Mutational analysis of a nanobody designed against a Clostridium DUF3343 protein

A surface that mixes methionine, proline and isoleucine with charged side chains and exposed backbone poses a double problem: a binder must cover the nonpolar groups without leaving the polar ones buried and unpaired. The site examined here, on a DUF3343 domain-containing protein from Clostridium, was of this kind. All structures and outcomes were computed rather than measured, so every statement about binding is a prediction drawn from a modeled interface.

Target sequence: MDKYYILVFNNTHEAMKAESVCKSEKIKPTMMPTPSYITKSCGISLKVDEIQFKNVKELINNEKFTIKSIYLKDKTSYCEVSI

Starting nanobody (VHH) sequence: EVQLVESGGGLVQAGDSLRLSCTASGRTSDIVNMAWFRQAPGKEREFVSVIFLENGFTDYADSVRGRFSISADSAKNTVYLQMNSLKPEDTAVYYCAVYPPVLDSSGRVIGYDWHWGQGTQVTVSS

Predicted structure:
Amino acid sequence: MDKYYILVFNNTHEAMKAESVCKSEKIKPTMMPTPSYITKSCGISLKVDEIQFKNVKELINNEKFTIKSIYLKDKTSYCEVSI
Amino acid sequence: EVQLVESGGGLVQAGDSLRLSCTASGRTSDIVNMAWFRQAPGKEREFVSVIFLENGFTDYADSVRGRFSISADSAKNTVYLQMNSLKPEDTAVYYCAVYPPVLDSSGRVIGYDWHWGQGTQVTVSS
Repeated sequence: MDKYYILVFNNTHEAMKAESVCKSEKIKPTMMPTPSYITKSCGISLKVDEIQFKNVKELINNEKFTIKSIYLKDKTSYCEVSI
Repeated sequence: EVQLVESGGGLVQAGDSLRLSCTASGRTSDIVNMAWFRQAPGKEREFVSVIFLENGFTDYADSVRGRFSISADSAKNTVYLQMNSLKPEDTAVYYCAVYPPVLDSSGRVIGYDWHWGQGTQVTVSS
């Protein structure tokens, strides 16, 4: 799988809470630097694979944690995603 | 297992500088980032700074941005936190942390979790 999602946050507190919530739900996010093309966000993002994103999306929709934006990365391309 | 040894803490006055260091040993080949957290009395442990070892990317909590600087010597598995313009509110136990893979009994990666050092006390008097 070459696709993954990038969760972007307003601040480091939101990023750390999201990581904690995902782990409690047995989701395995990976911490990564926020890509330079994303502005006005904290420099820490979470990478979530395509398979686990369904579960992450449910957590966000149920307001378990707050995010700023989501990007889909596919090899060399990326786009912002609505949920 | 990974072991973390922090050093460099102490008692200083407001406006002073300190440099913390942390050396990782043991199973270090899978470490992708190293970080500093801190915990003041009666508060939750909070993020301070992180460095990603592959590309040198760094980030900081807003409360320390512009005053603290994180760096690493990957050949020595050591991370440093340069703390300038210290304030009384920086008083805390500072913890070095790494984010290693968690393995099952067969050696398969089943997740990632923070692993913490014992901490080093920084006290800033006014």

Residues were numbered sequentially along each chain, not by an antibody scheme. All mutations were in the binder, whose three variable loops are CDR1, CDR2 and CDR3. Each variant was made from, and compared with, the best design up to that point, termed the working design. The starting nanobody could not be placed on the target with confidence.

Asn33→Leu, in CDR1, was predicted to be advantageous. The binder now adopted a defined pose, with Leu33 resting against target Met31. Exchanging a polar amide for a hydrocarbon of similar size probably suited the nonpolar methionine side chain. This variant became the working design.

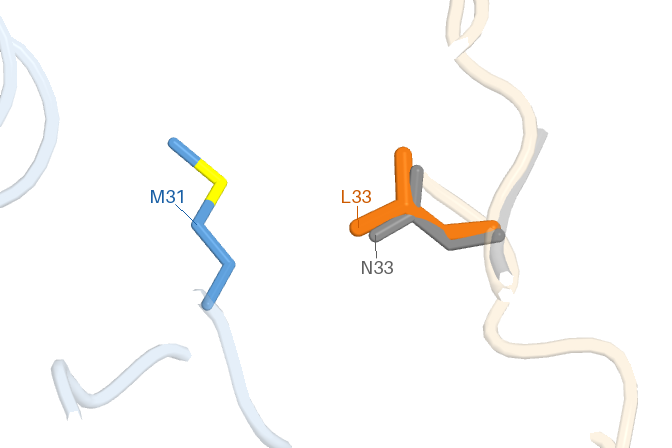
Asn33→Leu beside target Met31, with the old side chain gray, the new one orange and target residues blue. Dashes in these pictures mark polar contacts in a single prediction; some don't hold up in repeat predictions, and the text doesn't count them.

Phe57→Tyr in CDR2 and Ile110→Leu in CDR3 were together predicted to be tolerated, with no clear gain. Phe57 had lain against target Pro33 and Gly43; tyrosine gave up Pro33 but kept Gly43 and hydrogen-bonded to its backbone. Position 110 went from grazing target Lys28 to forming a backbone hydrogen bond with it. The new bonds may only have offset the lost packing, and neither mutation was kept.

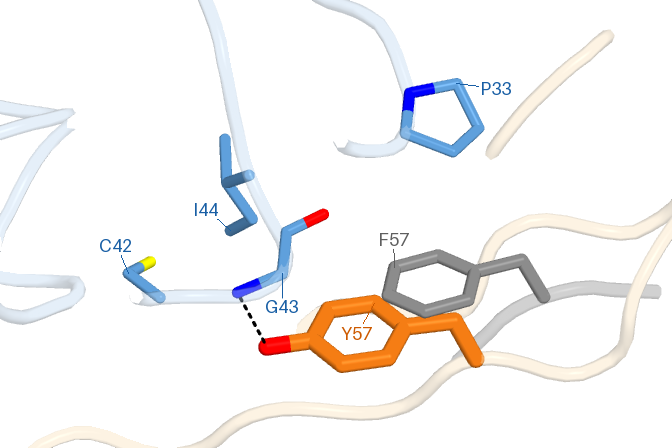
Phe57→Tyr with target Pro33, Cys42, Gly43 and Ile44.

The variant carrying Leu33→Tyr and, in CDR3, Asp113→Pro was expected to be a far weaker binder and was discarded. No reliable pose remained. Tyrosine may have been too bulky for the place leucine occupied beside target Met31, while proline removed the charge behind a salt bridge to target Lys23. Either change could have been responsible.

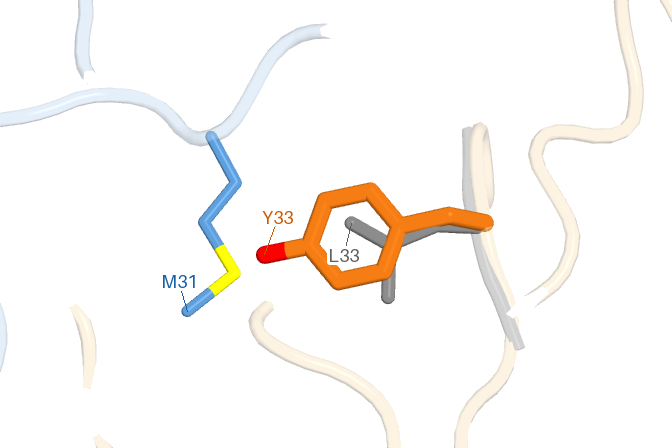
Leu33→Tyr overlaid on the earlier pose, with target Met31.

Val32→Ile in CDR1, paired with Ser105→Asp in CDR3, was predicted to be neutral. Neither position made a persistent contact with the target before or after mutation, consistent with the lack of effect. The working design was unchanged.

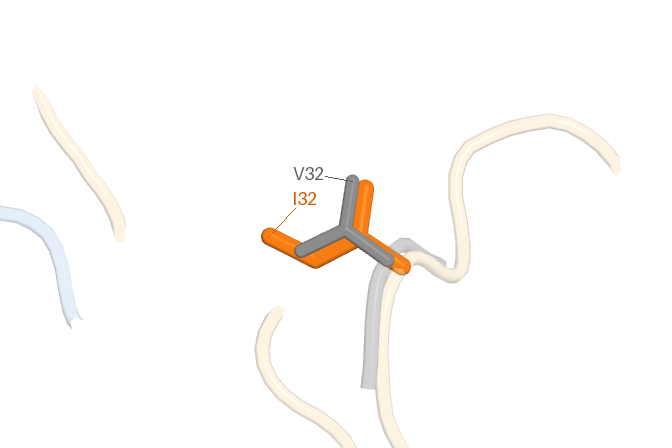
Val32→Ile, with no target residue near enough to draw.

Leu33→Arg was predicted to be severely damaging. The complex could no longer be modeled with confidence. A long, charged side chain was presumably a poor replacement for leucine against target Met31, where it would have to shed water to pack. Leu33 was retained.

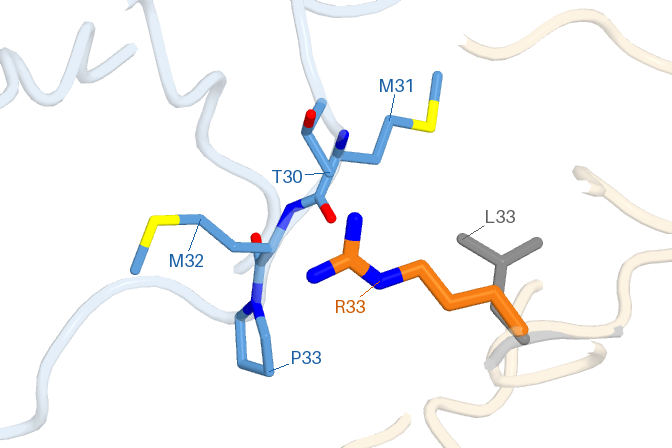
Leu33→Arg overlaid on the earlier pose, with target Thr30, Met31, Met32 and Pro33.

With Gly111→Pro in CDR3, the nanobody was expected to be a weaker binder. Glycine had only brushed target Lys28, so lost contact hardly explained why the pose became uncertain. Proline permits far fewer backbone conformations and may have distorted the loop leading to binder Asp113. Glycine stayed.

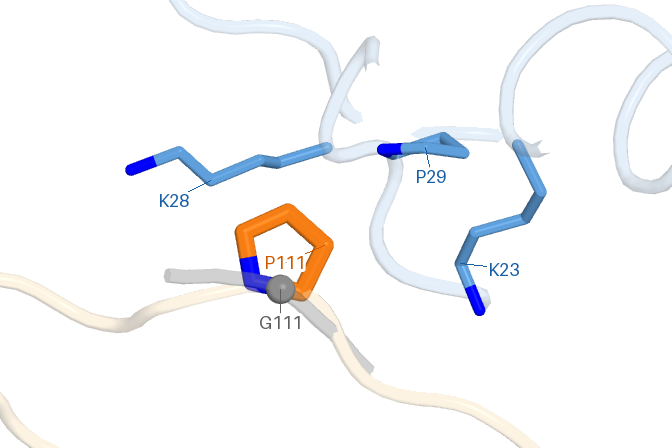
Gly111→Pro overlaid on the earlier pose, with target Lys23, Lys28 and Pro29.

The adjacent CDR2 mutations Phe52→Met and Leu53→Trp were expected to give a stronger binder. Phe52 had contacted target Met31, Met32 and Pro33, whereas Met52 lay against Met32, Pro33 and Ile44. Position 53 had no lasting contact in either form. Nearby, binder Glu54 gained packing with target Pro33, binder Asn55 a hydrogen bond to the target Gly43 backbone, and binder Phe57 contact with target Cys42, although binder Asp59 left target Ile44. The flexible methionine may have let the loop settle more closely. Both mutations were carried forward.

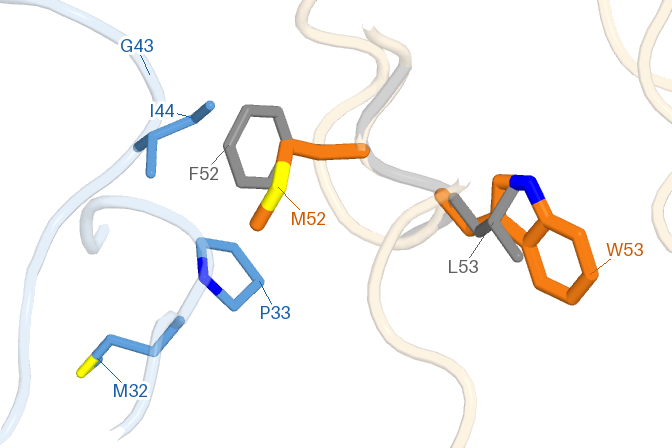
Phe52→Met and Leu53→Trp, with the old binder overlaid on the new pose beside target Met32, Pro33, Gly43 and Ile44.

In CDR3, Tyr99→Ser was predicted to be highly damaging. Tyrosine had hydrogen-bonded to target Glu19, Lys23 and the Pro29 backbone, while packing against target Glu19, Lys23, Thr30 and Met31. Serine kept a hydroxyl but probably lacked the reach and surface to span these residues, and no dependable pose emerged. The mutation was rejected.

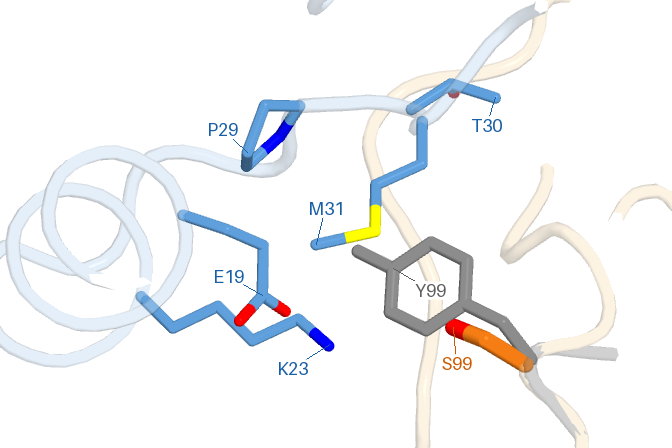
Tyr99→Ser overlaid on the earlier pose, with target Glu19, Lys23, Pro29, Thr30 and Met31.

Combining Glu54→Arg, Tyr99→Phe, Ile110→Arg and Tyr112→Arg was expected to yield a much weaker binder. Its placement was unresolved. The mutations removed the hydrogen-bonding hydroxyl of Tyr99 and put arginines at positions that had contacted target Pro33, Lys28, Lys23 and Thr30. Repulsion from the two lysines was plausible, but the individual effects could not be separated. None of the mutations was kept.

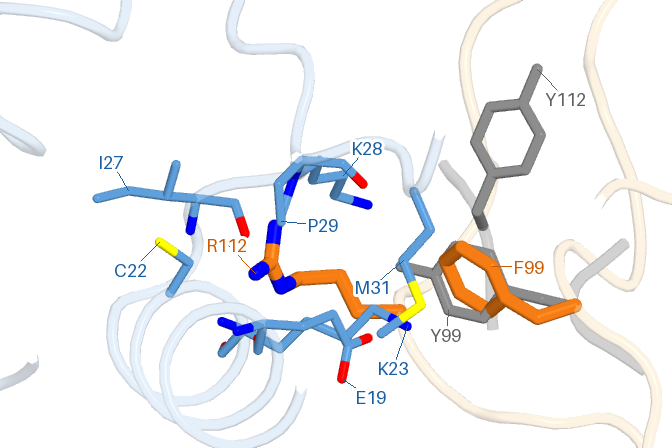
Tyr99→Phe and Tyr112→Arg overlaid on the earlier pose, with target residues including Glu19, Lys23, Lys28 and Met31.

Glu54→Arg, Asn55→Ser, Asp59→Asn and Tyr112→Leu were jointly predicted to be severely damaging and were dropped. In the working design, these positions had respectively engaged target Pro33, the Gly43 backbone, Thr12, and both Lys23 and Thr30. Disturbing CDR2 and CDR3 at once may explain why no convincing complex was obtained.

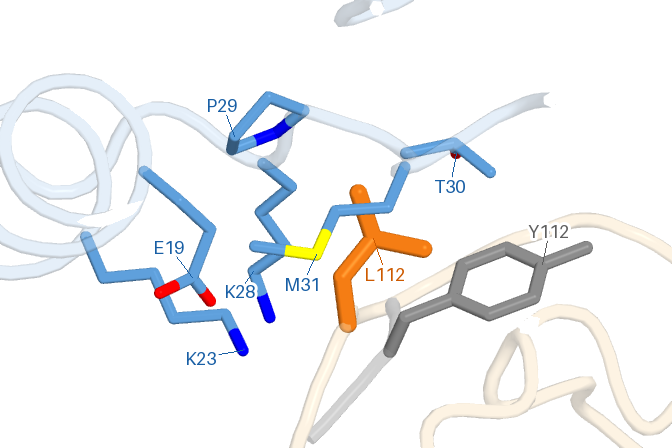
Tyr112→Leu overlaid on the earlier pose, with target residues including Lys23, Lys28 and Thr30.

A variant with Leu33→Lys, Ile110→Leu, Gly111→Leu and Tyr112→Arg was expected to be a far weaker binder. It had no well-defined pose. Lysine brought charge to the position facing target Met31, as arginine had earlier, while CDR3 lost both a flexible glycine and the ring that had rested on target Thr30. Any of these could have contributed, and the working design stood.

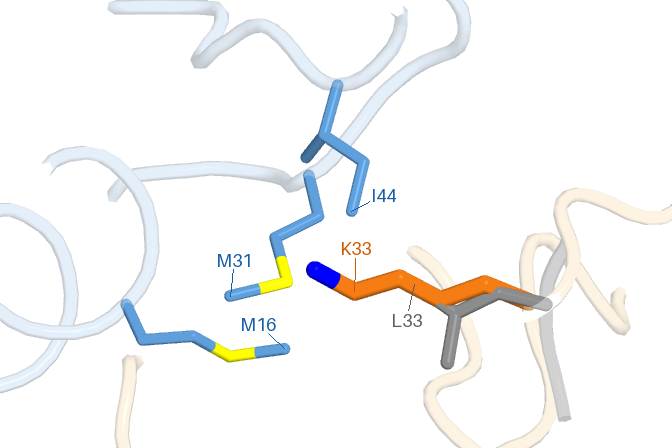
Leu33→Lys overlaid on the earlier pose, with target Met16, Met31 and Ile44.

The reversion Met52→Phe, with Trp53 left in place, was predicted to be damaging. Phenylalanine still touched target Met32 and Pro33 but not Ile44. Also lost were the contacts of binder Glu54 with target Pro33, binder Asn55 with the target Gly43 backbone, and binder Phe57 with target Ile44. This comparison isolated a contribution from Met52, which was retained, and suggested that it helped to seat its neighbors.

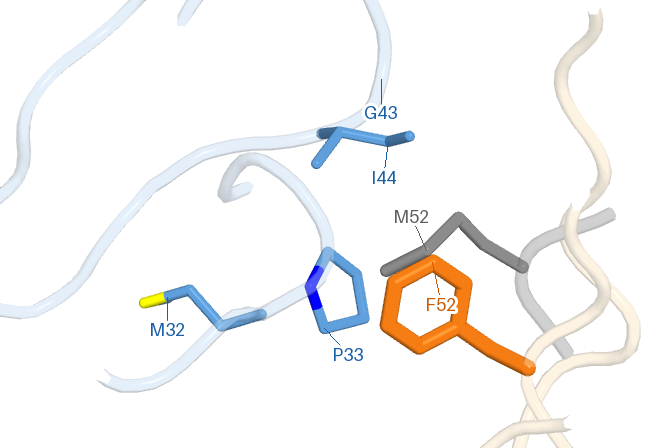
Met52→Phe with target Met32, Pro33, Gly43 and Ile44.

Leu33→Val together with Glu54→Arg was expected to produce a weaker binder and was not adopted. The shorter valine no longer held contact with target Met31, whereas Arg54 lay against target Pro33 as glutamate had. The contacts thus pointed to insufficient reach at position 33, although a cost from the charge reversal could not be excluded.

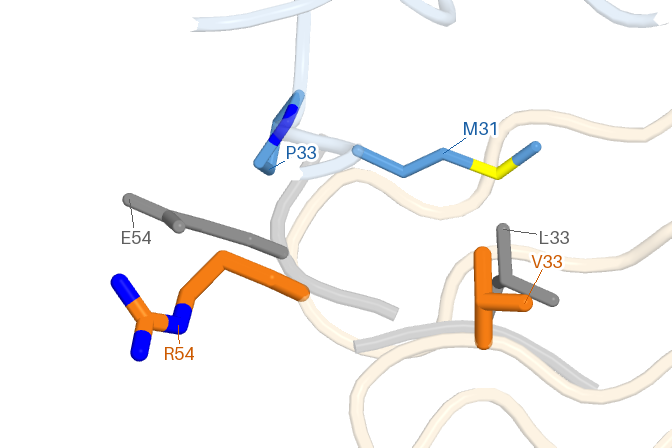
Glu54→Arg and Leu33→Val with target Met31 and Pro33.

Ser29→Phe in CDR1 and Pro101→Arg in CDR3 were predicted to be advantageous as a pair. Neither position engaged the target consistently, before or after. Binder Tyr99, however, gained a hydrogen bond to the backbone of target Met31, while losing its hydrogen bonds to target Glu19 and Lys23 and its packing with Thr30. An indirect effect on loop shape was possible, but the contacts did not clearly explain the gain. Both mutations entered the working design.

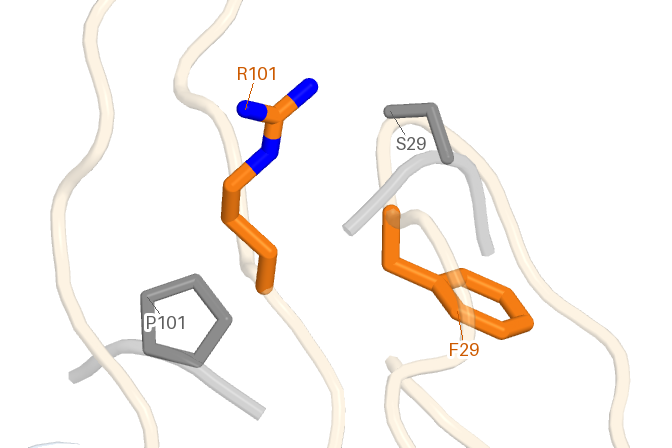
Ser29→Phe and Pro101→Arg, with no target residue near enough to draw.

The combination of Thr28→Ile in CDR1 and Asn55→Ser in CDR2 was predicted to be tolerated. Binder position 28 formed no stable contact with either side chain. Ser55 lacked the hydrogen bond to the target Gly43 backbone, and binder Glu54 lost its contact with target Pro33, suggesting that both interactions were dispensable. With no net benefit, the pair was not carried forward.

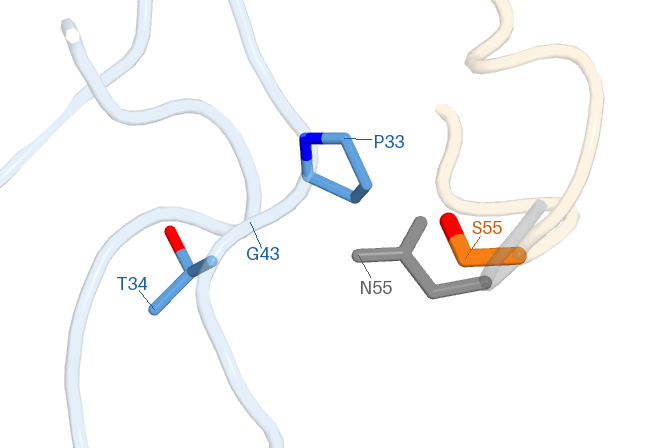
Asn55→Ser with target Pro33, Thr34 and Gly43.

With Tyr99→Glu and Asp113→Glu, the nanobody was expected to be a much weaker binder. It could not be positioned reliably. Glutamate put a charge where the tyrosine ring had covered target Met31, and lengthening Asp113 may have misaligned its salt bridge to target Lys23. The earlier serine result made position 99 the likelier cause, without proving it. Both mutations were discarded.

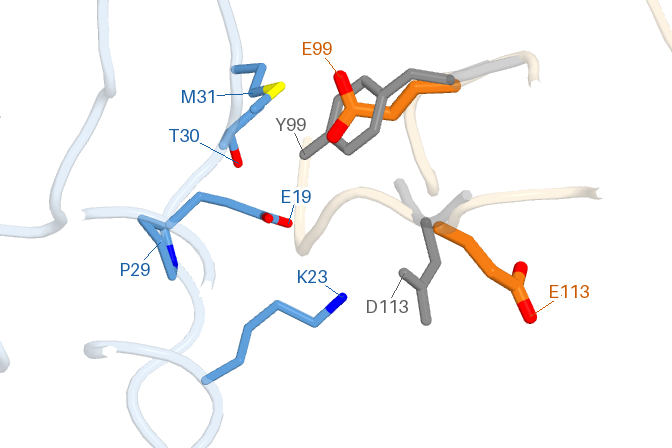
Tyr99→Glu and Asp113→Glu overlaid on the earlier pose, with target Glu19, Lys23, Pro29, Thr30 and Met31.

Within CDR2, Asn55→Leu plus Phe57→Ile was predicted to be highly damaging and was set aside. No trustworthy pose was found. Phe57 had covered target Cys42, Gly43 and Ile44, a stretch that may suit a flat ring better than a branched chain. Because the Asn55 hydrogen bond had appeared dispensable, loss of the ring or a poor fit of Leu55 seemed the more probable explanation.

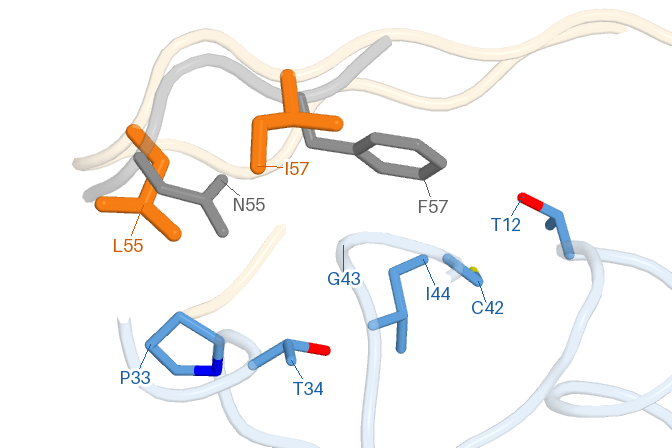
Phe57→Ile and Asn55→Leu overlaid on the earlier pose, with target residues including Pro33, Cys42, Gly43 and Ile44.

Val50→Pro and Asn55→Thr in CDR2, combined with Pro100→Ala and Ser105→Asp in CDR3, were expected to give a stronger binder. Val50 had contacted only target Ile44, whereas Pro50 also reached target Thr12 and Met16, and binder framework residue Phe47 gained contact with target His13. Thr55 gave up the hydrogen bond to target Gly43 and merely skimmed target Pro33, with which binder Glu54 lost contact. Positions 100 and 105 had no sustained contact before or after. Broader packing against the target helix was a plausible source of the gain, although no mutation was tested alone. All four were kept.

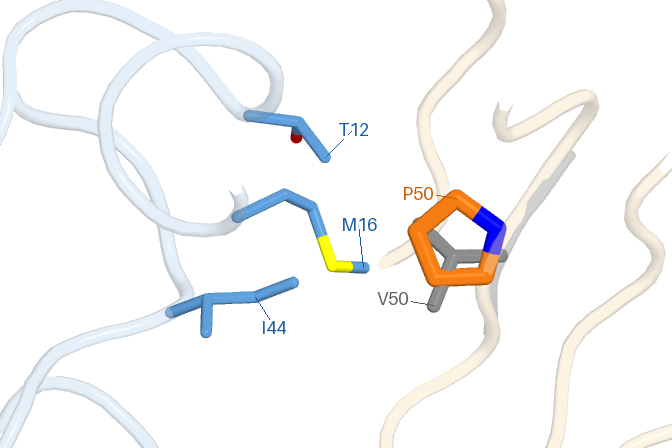
Val50→Pro with target Thr12, Met16 and Ile44.

This variant was the best overall and was expected to be a far stronger binder than the starting nanobody, although its modeled interface was only moderately confident. It carried Ser29→Phe, Asn33→Leu, Val50→Pro, Phe52→Met, Leu53→Trp, Asn55→Thr, Pro100→Ala, Pro101→Arg and Ser105→Asp.

Final sequence: EVQLVESGGGLVQAGDSLRLSCTASGRTFDIVLMAWFRQAPGKEREFVSPIMWETGFTDYADSVRGRFSISADSAKNTVYLQMNSLKPEDTAVYYCAVYARVLDDSGRVIGYDWHWGQGTQVTVSS

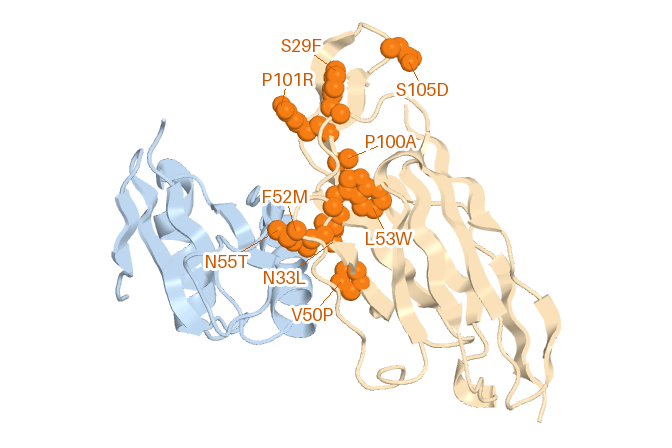
The whole final complex, with the target pale blue, the binder pale orange and side chains that differ from the start as orange spheres.

Overall, the predictions favored closely fitted nonpolar coverage of target Met31, Pro33, Ile44 and Met16. Around target Met31, they favored leucine at binder position 33 and tyrosine at 99, the latter combining packing with a hydrogen bond to the target backbone. Against target Pro33 and Ile44, they preferred flexible methionine to phenylalanine at binder position 52. These three preferences were supported by single mutations. With less direct support, the final model placed binder Phe57 over target Cys42 through Ile44, binder Phe47, Pro50 and Trp114 around target Met16, and binder Tyr112 against target Thr30. Polar contacts completed the interface: a hydrogen bond from binder Asp59 to target Thr12 and a salt bridge from binder Asp113 to target Lys23.

The predictions disfavored arginine at binder position 33, serine at 99 and proline at 111. Combinations that otherwise replaced binder Leu33 or Tyr99, removed the ring at 57 or 112, introduced Arg54 or altered Asp113 also fared poorly, although individual causes were unresolved. Binder positions 28, 32, 55 and 105 appeared more permissive. In general, the models favored preserving the size and shape of the packing residues over simply adding hydrogen bonds.